# Substitutions in a nanobody against a bacterial FeoA-like protein

A loop proline lies at the heart of the site on this target, a bacterial ferrous iron transporter FeoA-like domain-containing protein. Nonpolar side chains and backbone groups surround it, with charged residues toward the rim. The structures and changes in binding described here are computed, not measured.

Target: MHRLTQARTNVNLIFVSLEGGRGAMHRLTDMGLIPGERLRVLHNSGYGPVTVLIKGAKVALGHGLAAKIIVKEE

Starting nanobody: QVKLEESGGGSVQAGGSLRLSCAASGHISSDNAMGWFRQVPGKEREGVARILSEYDSTWYADSVRDRFTISQDNAKNTVYLQMNSLKLEDTAIYYCTLRQLGSGGSSSDYDVWGQGTQVTVSS

Modelled complex:
């Protein structure tokens, strides 16, 4: 399992958990990301926003939030 | 083919409790996500709770947090939803869902859905 900021680009990932408070989880839920949902990293500079694909939508996640998102490769 | 069998629905007075069960049968990866959605007729389905089988990871909708608890018995491929402090607005058809994880490219985006079980909360 990896932090989203450490995940490879353009591979299918599964969202496992969030290391964070309910406010962050609420925001992820609003964009359709709950545990077990698939996503893919499209762009990651290593220190800026991480761009992901969730259910066909392109979403930019702030680096701090992305660092708390735990994923696994499918 | 995976099949889901829900049970435990019924009628209860507000403030009461119910426990839903969902048993999965067929070929099921040990790495899966099971949970519950609900639908009030005329409204869109909403997620209620989900649990990942291989991880200690649960999710709850804000409307049910602290009142509902999802749990699992992996030996039986069964999940439970303990519903406490039930309110009139919890009245809905509750659907069990299953998504296979980790099957590398062969998984569809669709969850498998049960037939649903009615929960009715009355005053």
């Amino acid at each position: 399992m990896h932090r989203l900021t450490q995940a490879r680009t353009n591979v299918n990932l599964i969202f496992v958990s969030l290391e964070g408070g309910r406010g962050a989880m609420h925001r992820l839920t609003d964009m359709g990301l709950i545990p077990g949902e698939r996503l893919r990293v499209l762009h990651n500079s290593g220190y800026g926003p991480v761009t992901v694909l969730i259910k066909g939508a392109k979403v930019a996640l702030g680096h701090g939030l992305a660092a708390k998102i735990i994923v696994k490769e499918e | 083919q995976v099949k889901l069998e829900e049970s435990g629905g019924g009628s209860v007075q507000a403030g009461g409790s119910l426990r839903l069960s969902c048993a999965a049968s067929g070929h099921i990866s040990s790495d899966n996500a099971m949970g519950w959605f609900r639908q009030v007729p005329g409204k869109e389905r909403e997620g209620v709770a989900r649990i990942l089988s291989e991880y200690d990871s649960t999710w709850y909708a804000d409307s049910v947090r602290d009142r509902f608890t999802i749990s699992q018995d992996n030996a039986k491929n069964t999940v439970y939803l303990q519903m406490n402090s039930l309110k009139l607005e919890d009245t809905a058809i509750y659907y069990c869902t299953l998504r296979q994880l980790g099957s590398g490219g062969s998984s569809s985006d669709y969850d498998v859905w049960g037939q649903g079980t009615q929960v009715t909360v009355s005053s």

Numbering is sequential along each chain rather than by an antibody scheme. The proline is target P35, and binder R50, L52 and W59 of CDR2 meet it. Binder D31 of CDR1 pairs with target K72, while CDR3 lies along target I14 and G36 to R38. Each round alters the parent, meaning the best binder so far.

## 1. Position 52

Substituting L to Y at position 52 sharply reduces predicted binding. In CDR2, L52 packs against target V16 and P35. Tyrosine also reaches target I14, F15 and G36, but binder R99 loses its hydrogen bond to the G36 backbone. The ring probably crowds a space that leucine already fills. The parent stays.

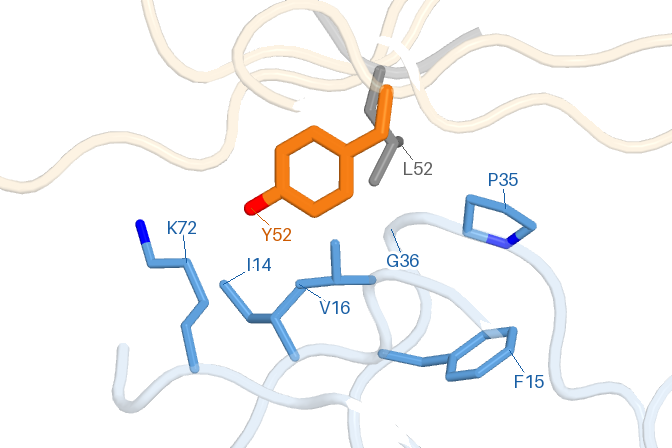
L to Y at position 52, with the old side chain gray, the new one orange, and target I14, F15, V16, P35, G36 and K72 blue. The close-ups each come from a single predicted structure, whose polar contacts are dashed; the text goes by what most predictions agree on, which may be fewer bonds.

## 2. Positions 31, 56 and 106

With D to I at position 31, D to S at 56 and S to G at 106, the modelled grip is looser, and the parent stays. Isoleucine cannot form the salt bridge to target K72, and binder R99 again loses target G36. New contacts from binder S57 and G102 do not compensate. Positions 56 and 106 make no stable contact either way, so the lost charge pair is a plausible but untested cause.

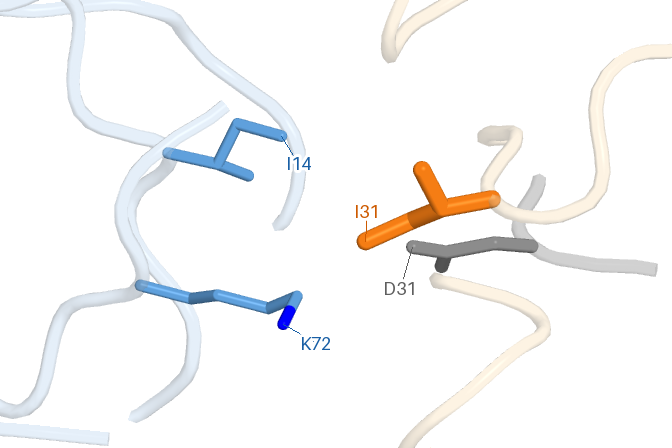
D to I at position 31, with target I14 and K72.

## 3. Positions 31, 50 and 101

The variant with D to Y at position 31, R to M at 50 and L to W at 101 is dropped, with far weaker predicted binding. It has no reliable placement on the target. It removes the charges that pair with target K72 and E37 and adds bulk where leucine meets target I14 and G36. Any of these could be responsible.

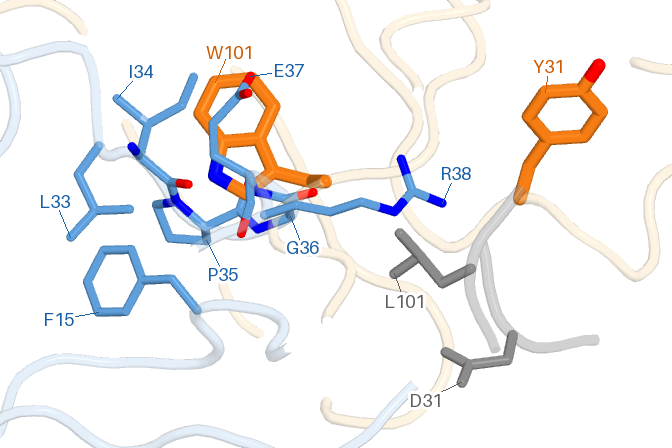
L to W at position 101 and D to Y at 31, overlaid on the parent's pose, with target F15 and L33 to R38.

## 4. Position 57

Once S to V at position 57 is made, the binder is predicted to bind more tightly. Serine in this CDR2 position hydrogen bonds to the backbone of target V16, whereas valine packs against target V16, S17 and P35. Covering this largely nonpolar patch appears to be worth more than the bond. The variant becomes the parent.

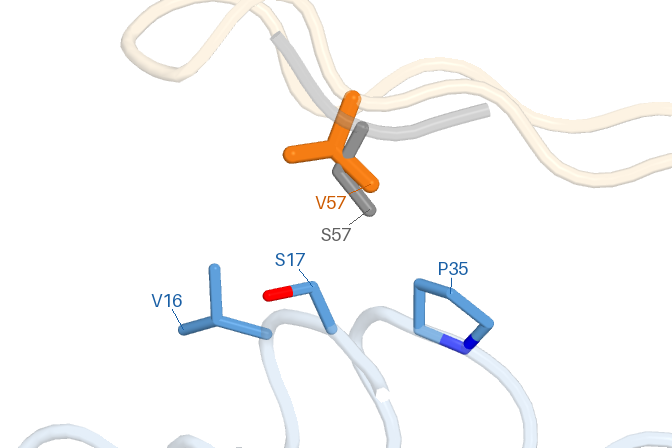
S to V at position 57, with target V16, S17 and P35.

## 5. Positions 52, 104 and 105

Combining L to Y at position 52, G to A at 104 and G to P at 105 greatly reduces computed binding. No dependable complex emerges, and the parent stays. The CDR3 glycines have no lasting target contact. Tyrosine, costly alone in round 1, is the likeliest cause, though loop stiffening may contribute.

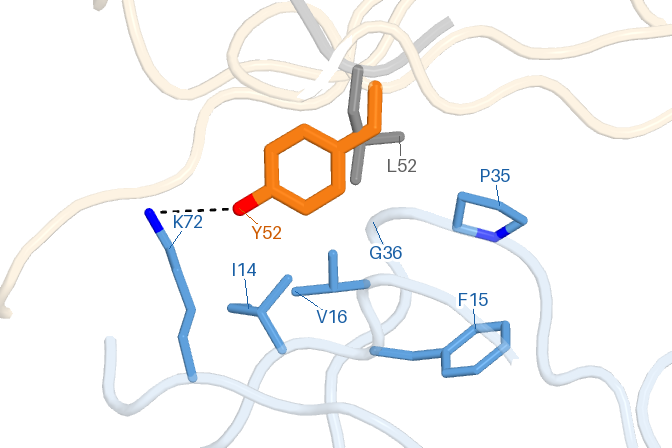
L to Y at position 52, with target I14, F15, V16, P35, G36 and K72.

## 6. Positions 52, 99 and 103

With L to A at position 52, R to Q at 99 and S to T at 103, the predicted grip is much looser. The binding geometry is uncertain, and the parent stays. Alanine probably leaves a gap over target V16, P35 and G36, and glutamine cannot form a salt bridge with target E37. Their effects are not separated.

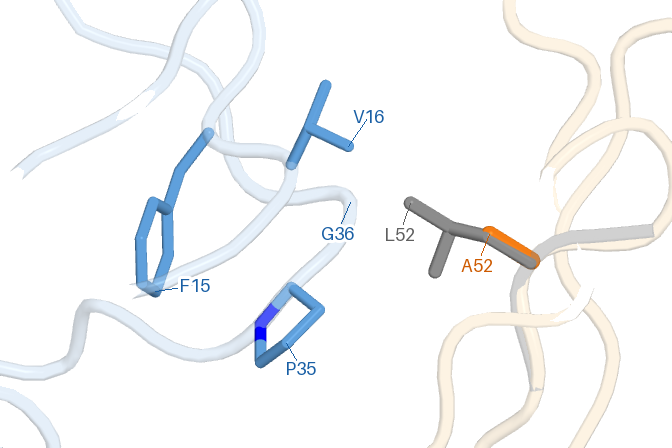
L to A at position 52, overlaid on the parent's pose, with target F15, V16, P35 and G36.

## 7. Position 102

The variant with G to V at position 102 is kept, with better predicted binding. Both residues only graze target E74, but neighbouring binder S103 now packs against it. Valine restricts the backbone more than glycine and may steady CDR3.

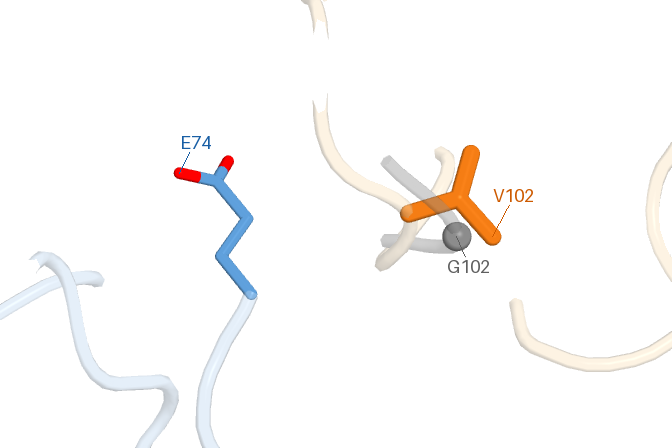
G to V at position 102, with target E74.

## 8. Position 103

Once S to Y at position 103 is made, the binder is expected to bind more loosely. Serine rests against target E74, which tyrosine merely brushes. The ring seems poorly seated in this version of the loop, and the parent stays.

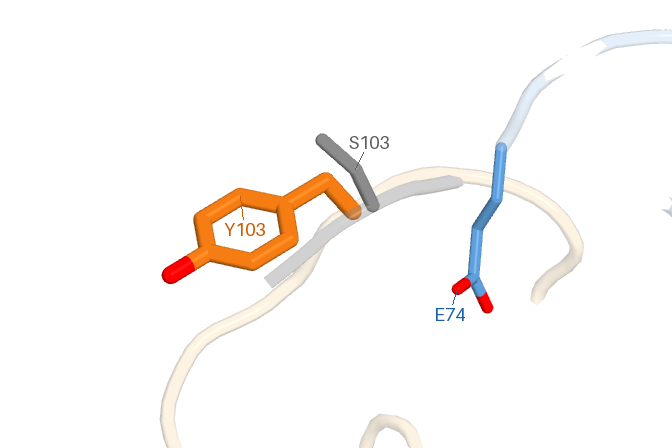
S to Y at position 103, with target E74.

## 9. Positions 55, 59 and 103

Together, Y to M at position 55, W to L at 59 and S to K at 103 sharply reduce predicted binding. The variant cannot be placed reliably, and the parent stays. Y55 covers target M1, V16 and K72. W59 spans target M25, T29, I34 and P35 and hydrogen bonds to T29, which leucine's side chain cannot do. Losing both rings probably matters, but neither loss is isolated.

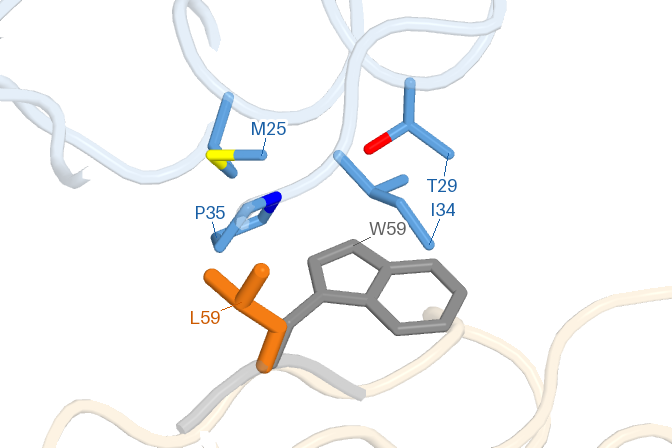
W to L at position 59, overlaid on the parent's pose, with target M25, T29, I34 and P35.

## 10. Positions 55, 57 and 110

With Y to F at position 55, V to W at 57 and Y to F at 110, the computed grip is far looser. No trustworthy arrangement is found, and the parent stays. Tryptophan may be too large for valine's place against target S17 and P35, although the missing hydroxyls could also matter.

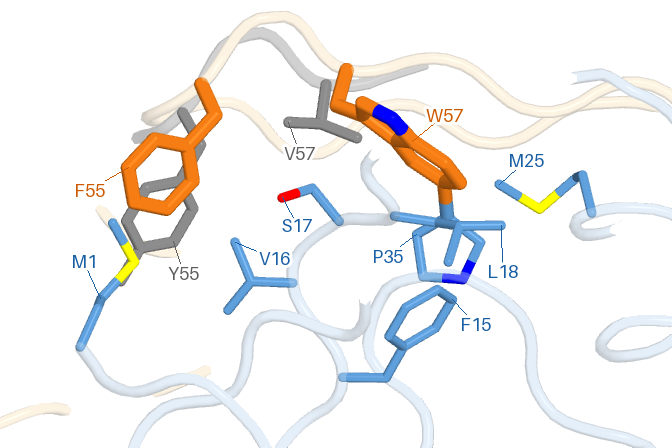
V to W at position 57 and Y to F at 55, with target residues including M1, V16, S17 and P35.

## 11. Position 110

The variant with Y to G at position 110 shows no real gain or loss in predicted binding, so the parent stays. Neither residue holds a target contact from this CDR3 position. Binder W59 loses its packing on target M25 without evident cost.

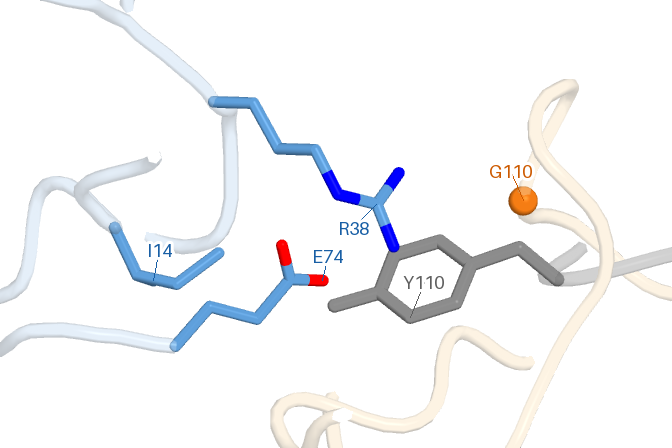
Y to G at position 110, with target I14, R38 and E74.

## 12. Position 108

Once S to P at position 108 is made, the binder is predicted to bind about as before. Serine has no stable contact, and proline only skims target R38. This part of CDR3 seems to tolerate rigidity. The parent stays.

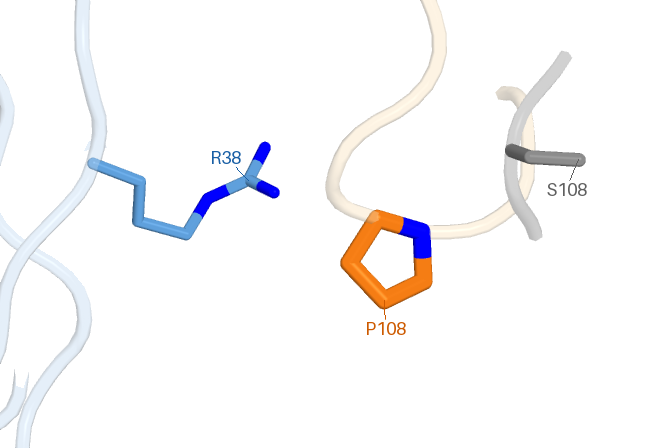
S to P at position 108, with the parent overlaid on the new pose and target R38 shown.

## 13. Position 110

Substituting Y to P at position 110 reduces modelled binding. Neither residue engages the target, yet CDR3 contacts shift. Binder S107 and S108 gain hydrogen bonds to target R38 and E37, while R99 loses its salt bridge to E37 and S103 its packing on target E74. Since glycine is tolerated here, proline's backbone constraint is the likely cause. The parent stays.

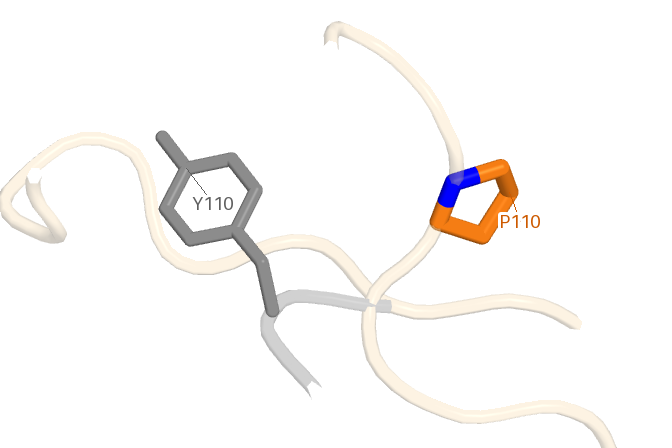
Y to P at position 110, with the parent overlaid on the new pose and no target residue nearby.

## 14. Positions 103, 105 and 108

With S to Y at position 103, G to R at 105 and S to P at 108, the predicted grip is tighter, and this variant becomes the parent. Y103 packs against target E74, binder S106 and the G104 backbone hydrogen bond to it, and R105 lies lightly beside it. Alone, Y103 is unfavorable and P108 neutral, so the gain may come from arginine's charge or from a jointly reshaped loop.

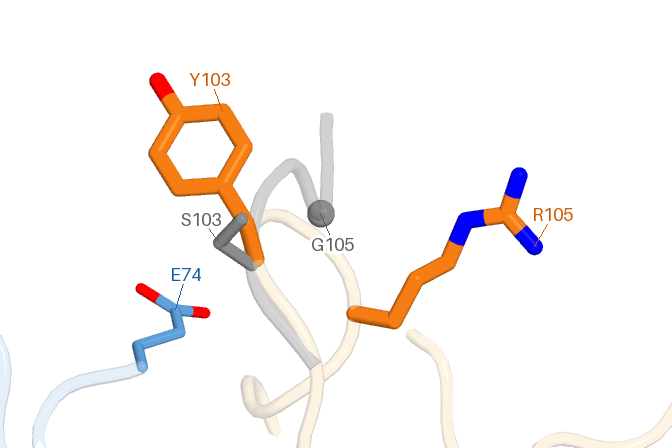
S to Y at position 103 and G to R at 105, with target E74.

## 15. Positions 55, 102 and 103

The variant with Y to W at position 55, V to K at 102 and Y to D at 103 is dropped, with much weaker computed binding. W55 retains target M1, V16 and K72, and K102 grazes target E74 as valine does. Packing on E74 from binder positions 103 and 106 is lost, perhaps because aspartate repels the glutamate. The contributions are not separable here.

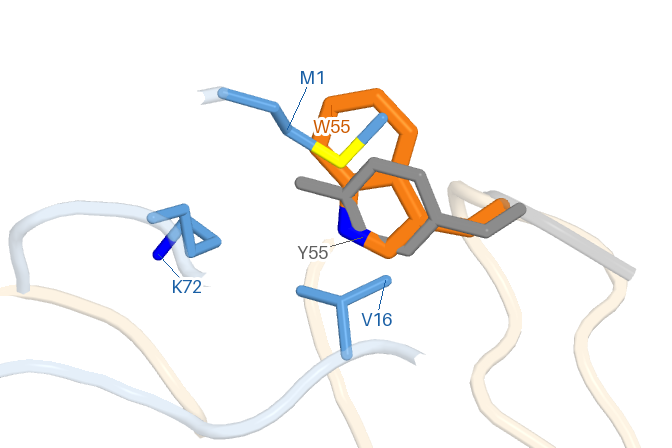
Y to W at position 55, with target M1, V16 and K72.

## 16. Position 55

Once Y to W at position 55 is made alone, the binder is predicted to bind far more loosely, so the parent stays. Both rings pack against target M1, V16 and K72, and the contacts do not explain the loss. This substitution could account for much of round 15.

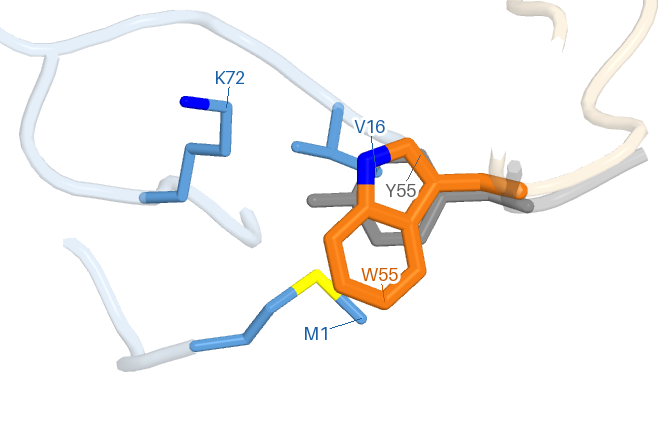
Y to W at position 55, beside target M1, V16 and K72.

## 17. Positions 103, 106 and 107

Together, Y to R at position 103, S to W at 106 and S to Q at 107 reduce predicted binding. R103 only brushes target E74, W106 loses serine's contacts with target R38 and E74, and Q107 makes no stable contact. Binder G104 also releases E74. Although the Q100 backbone gains a bond to R38, binder R99 now lies near that like charge. The larger side chains may unseat the loop, and the parent stays.

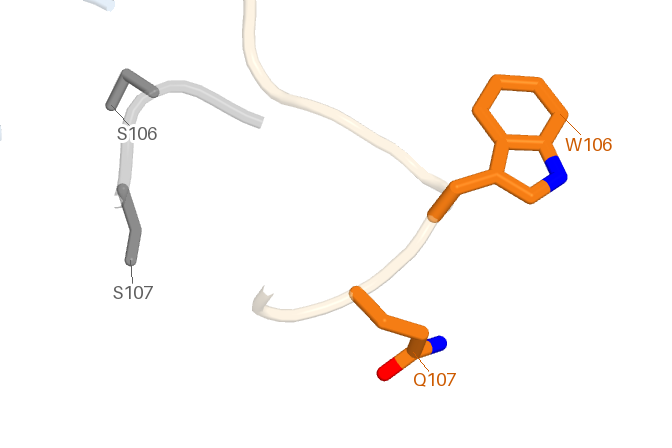
S to W at position 106 and S to Q at 107, with the parent overlaid on the new pose and no target residue nearby.

## 18. Position 103

With Y to F at position 103, the modelled grip is much looser, and the parent stays. Phenylalanine scarcely reaches target E74, and binder S106 stops packing there too. The hydroxyl may help seat this version of the loop, though no hydrogen bond from it to the target is seen.

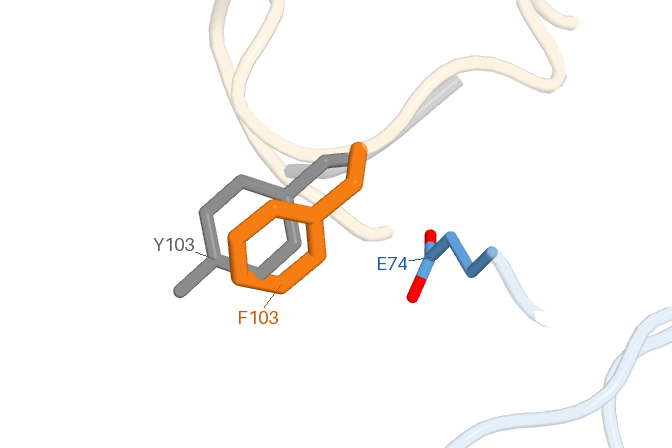
Y to F at position 103, with target E74.

## The resulting design and what the target favors

The best design comes from round 14 and carries V57, V102, Y103, R105 and P108. Its interface is confidently modelled, and its predicted binding is far better than that of the starting nanobody.

Final nanobody: QVKLEESGGGSVQAGGSLRLSCAASGHISSDNAMGWFRQVPGKEREGVARILSEYDVTWYADSVRDRFTISQDNAKNTVYLQMNSLKLEDTAIYYCTLRQLVYGRSSPDYDVWGQGTQVTVSS

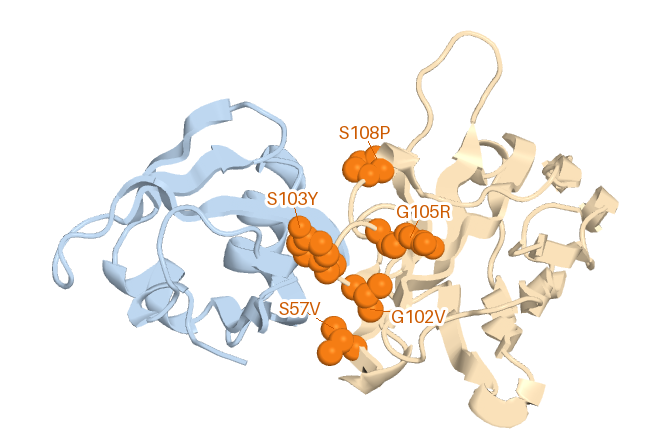
The final complex, with the target pale blue, the binder pale orange and the side chains that differ from the start as orange spheres.

The predictions favor closely fitted nonpolar side chains over target V16 and P35, with leucine at binder position 52, valine at 57 and tyrosine at 55. Binder W59 and L101 extend this packing, while D31 pairs with target K72, and R50 and R99 with target E37. These residues are replaced only in combinations, so the case for each is less certain.

At target E74, the predictions favor a CDR3 with valine at 102 and Y103, R105 and P108 taken together, with G104 and S106 supplying hydrogen bonds. They disfavor tyrosine at 52, tryptophan at 55, proline at 110 and, in the final loop, phenylalanine at 103.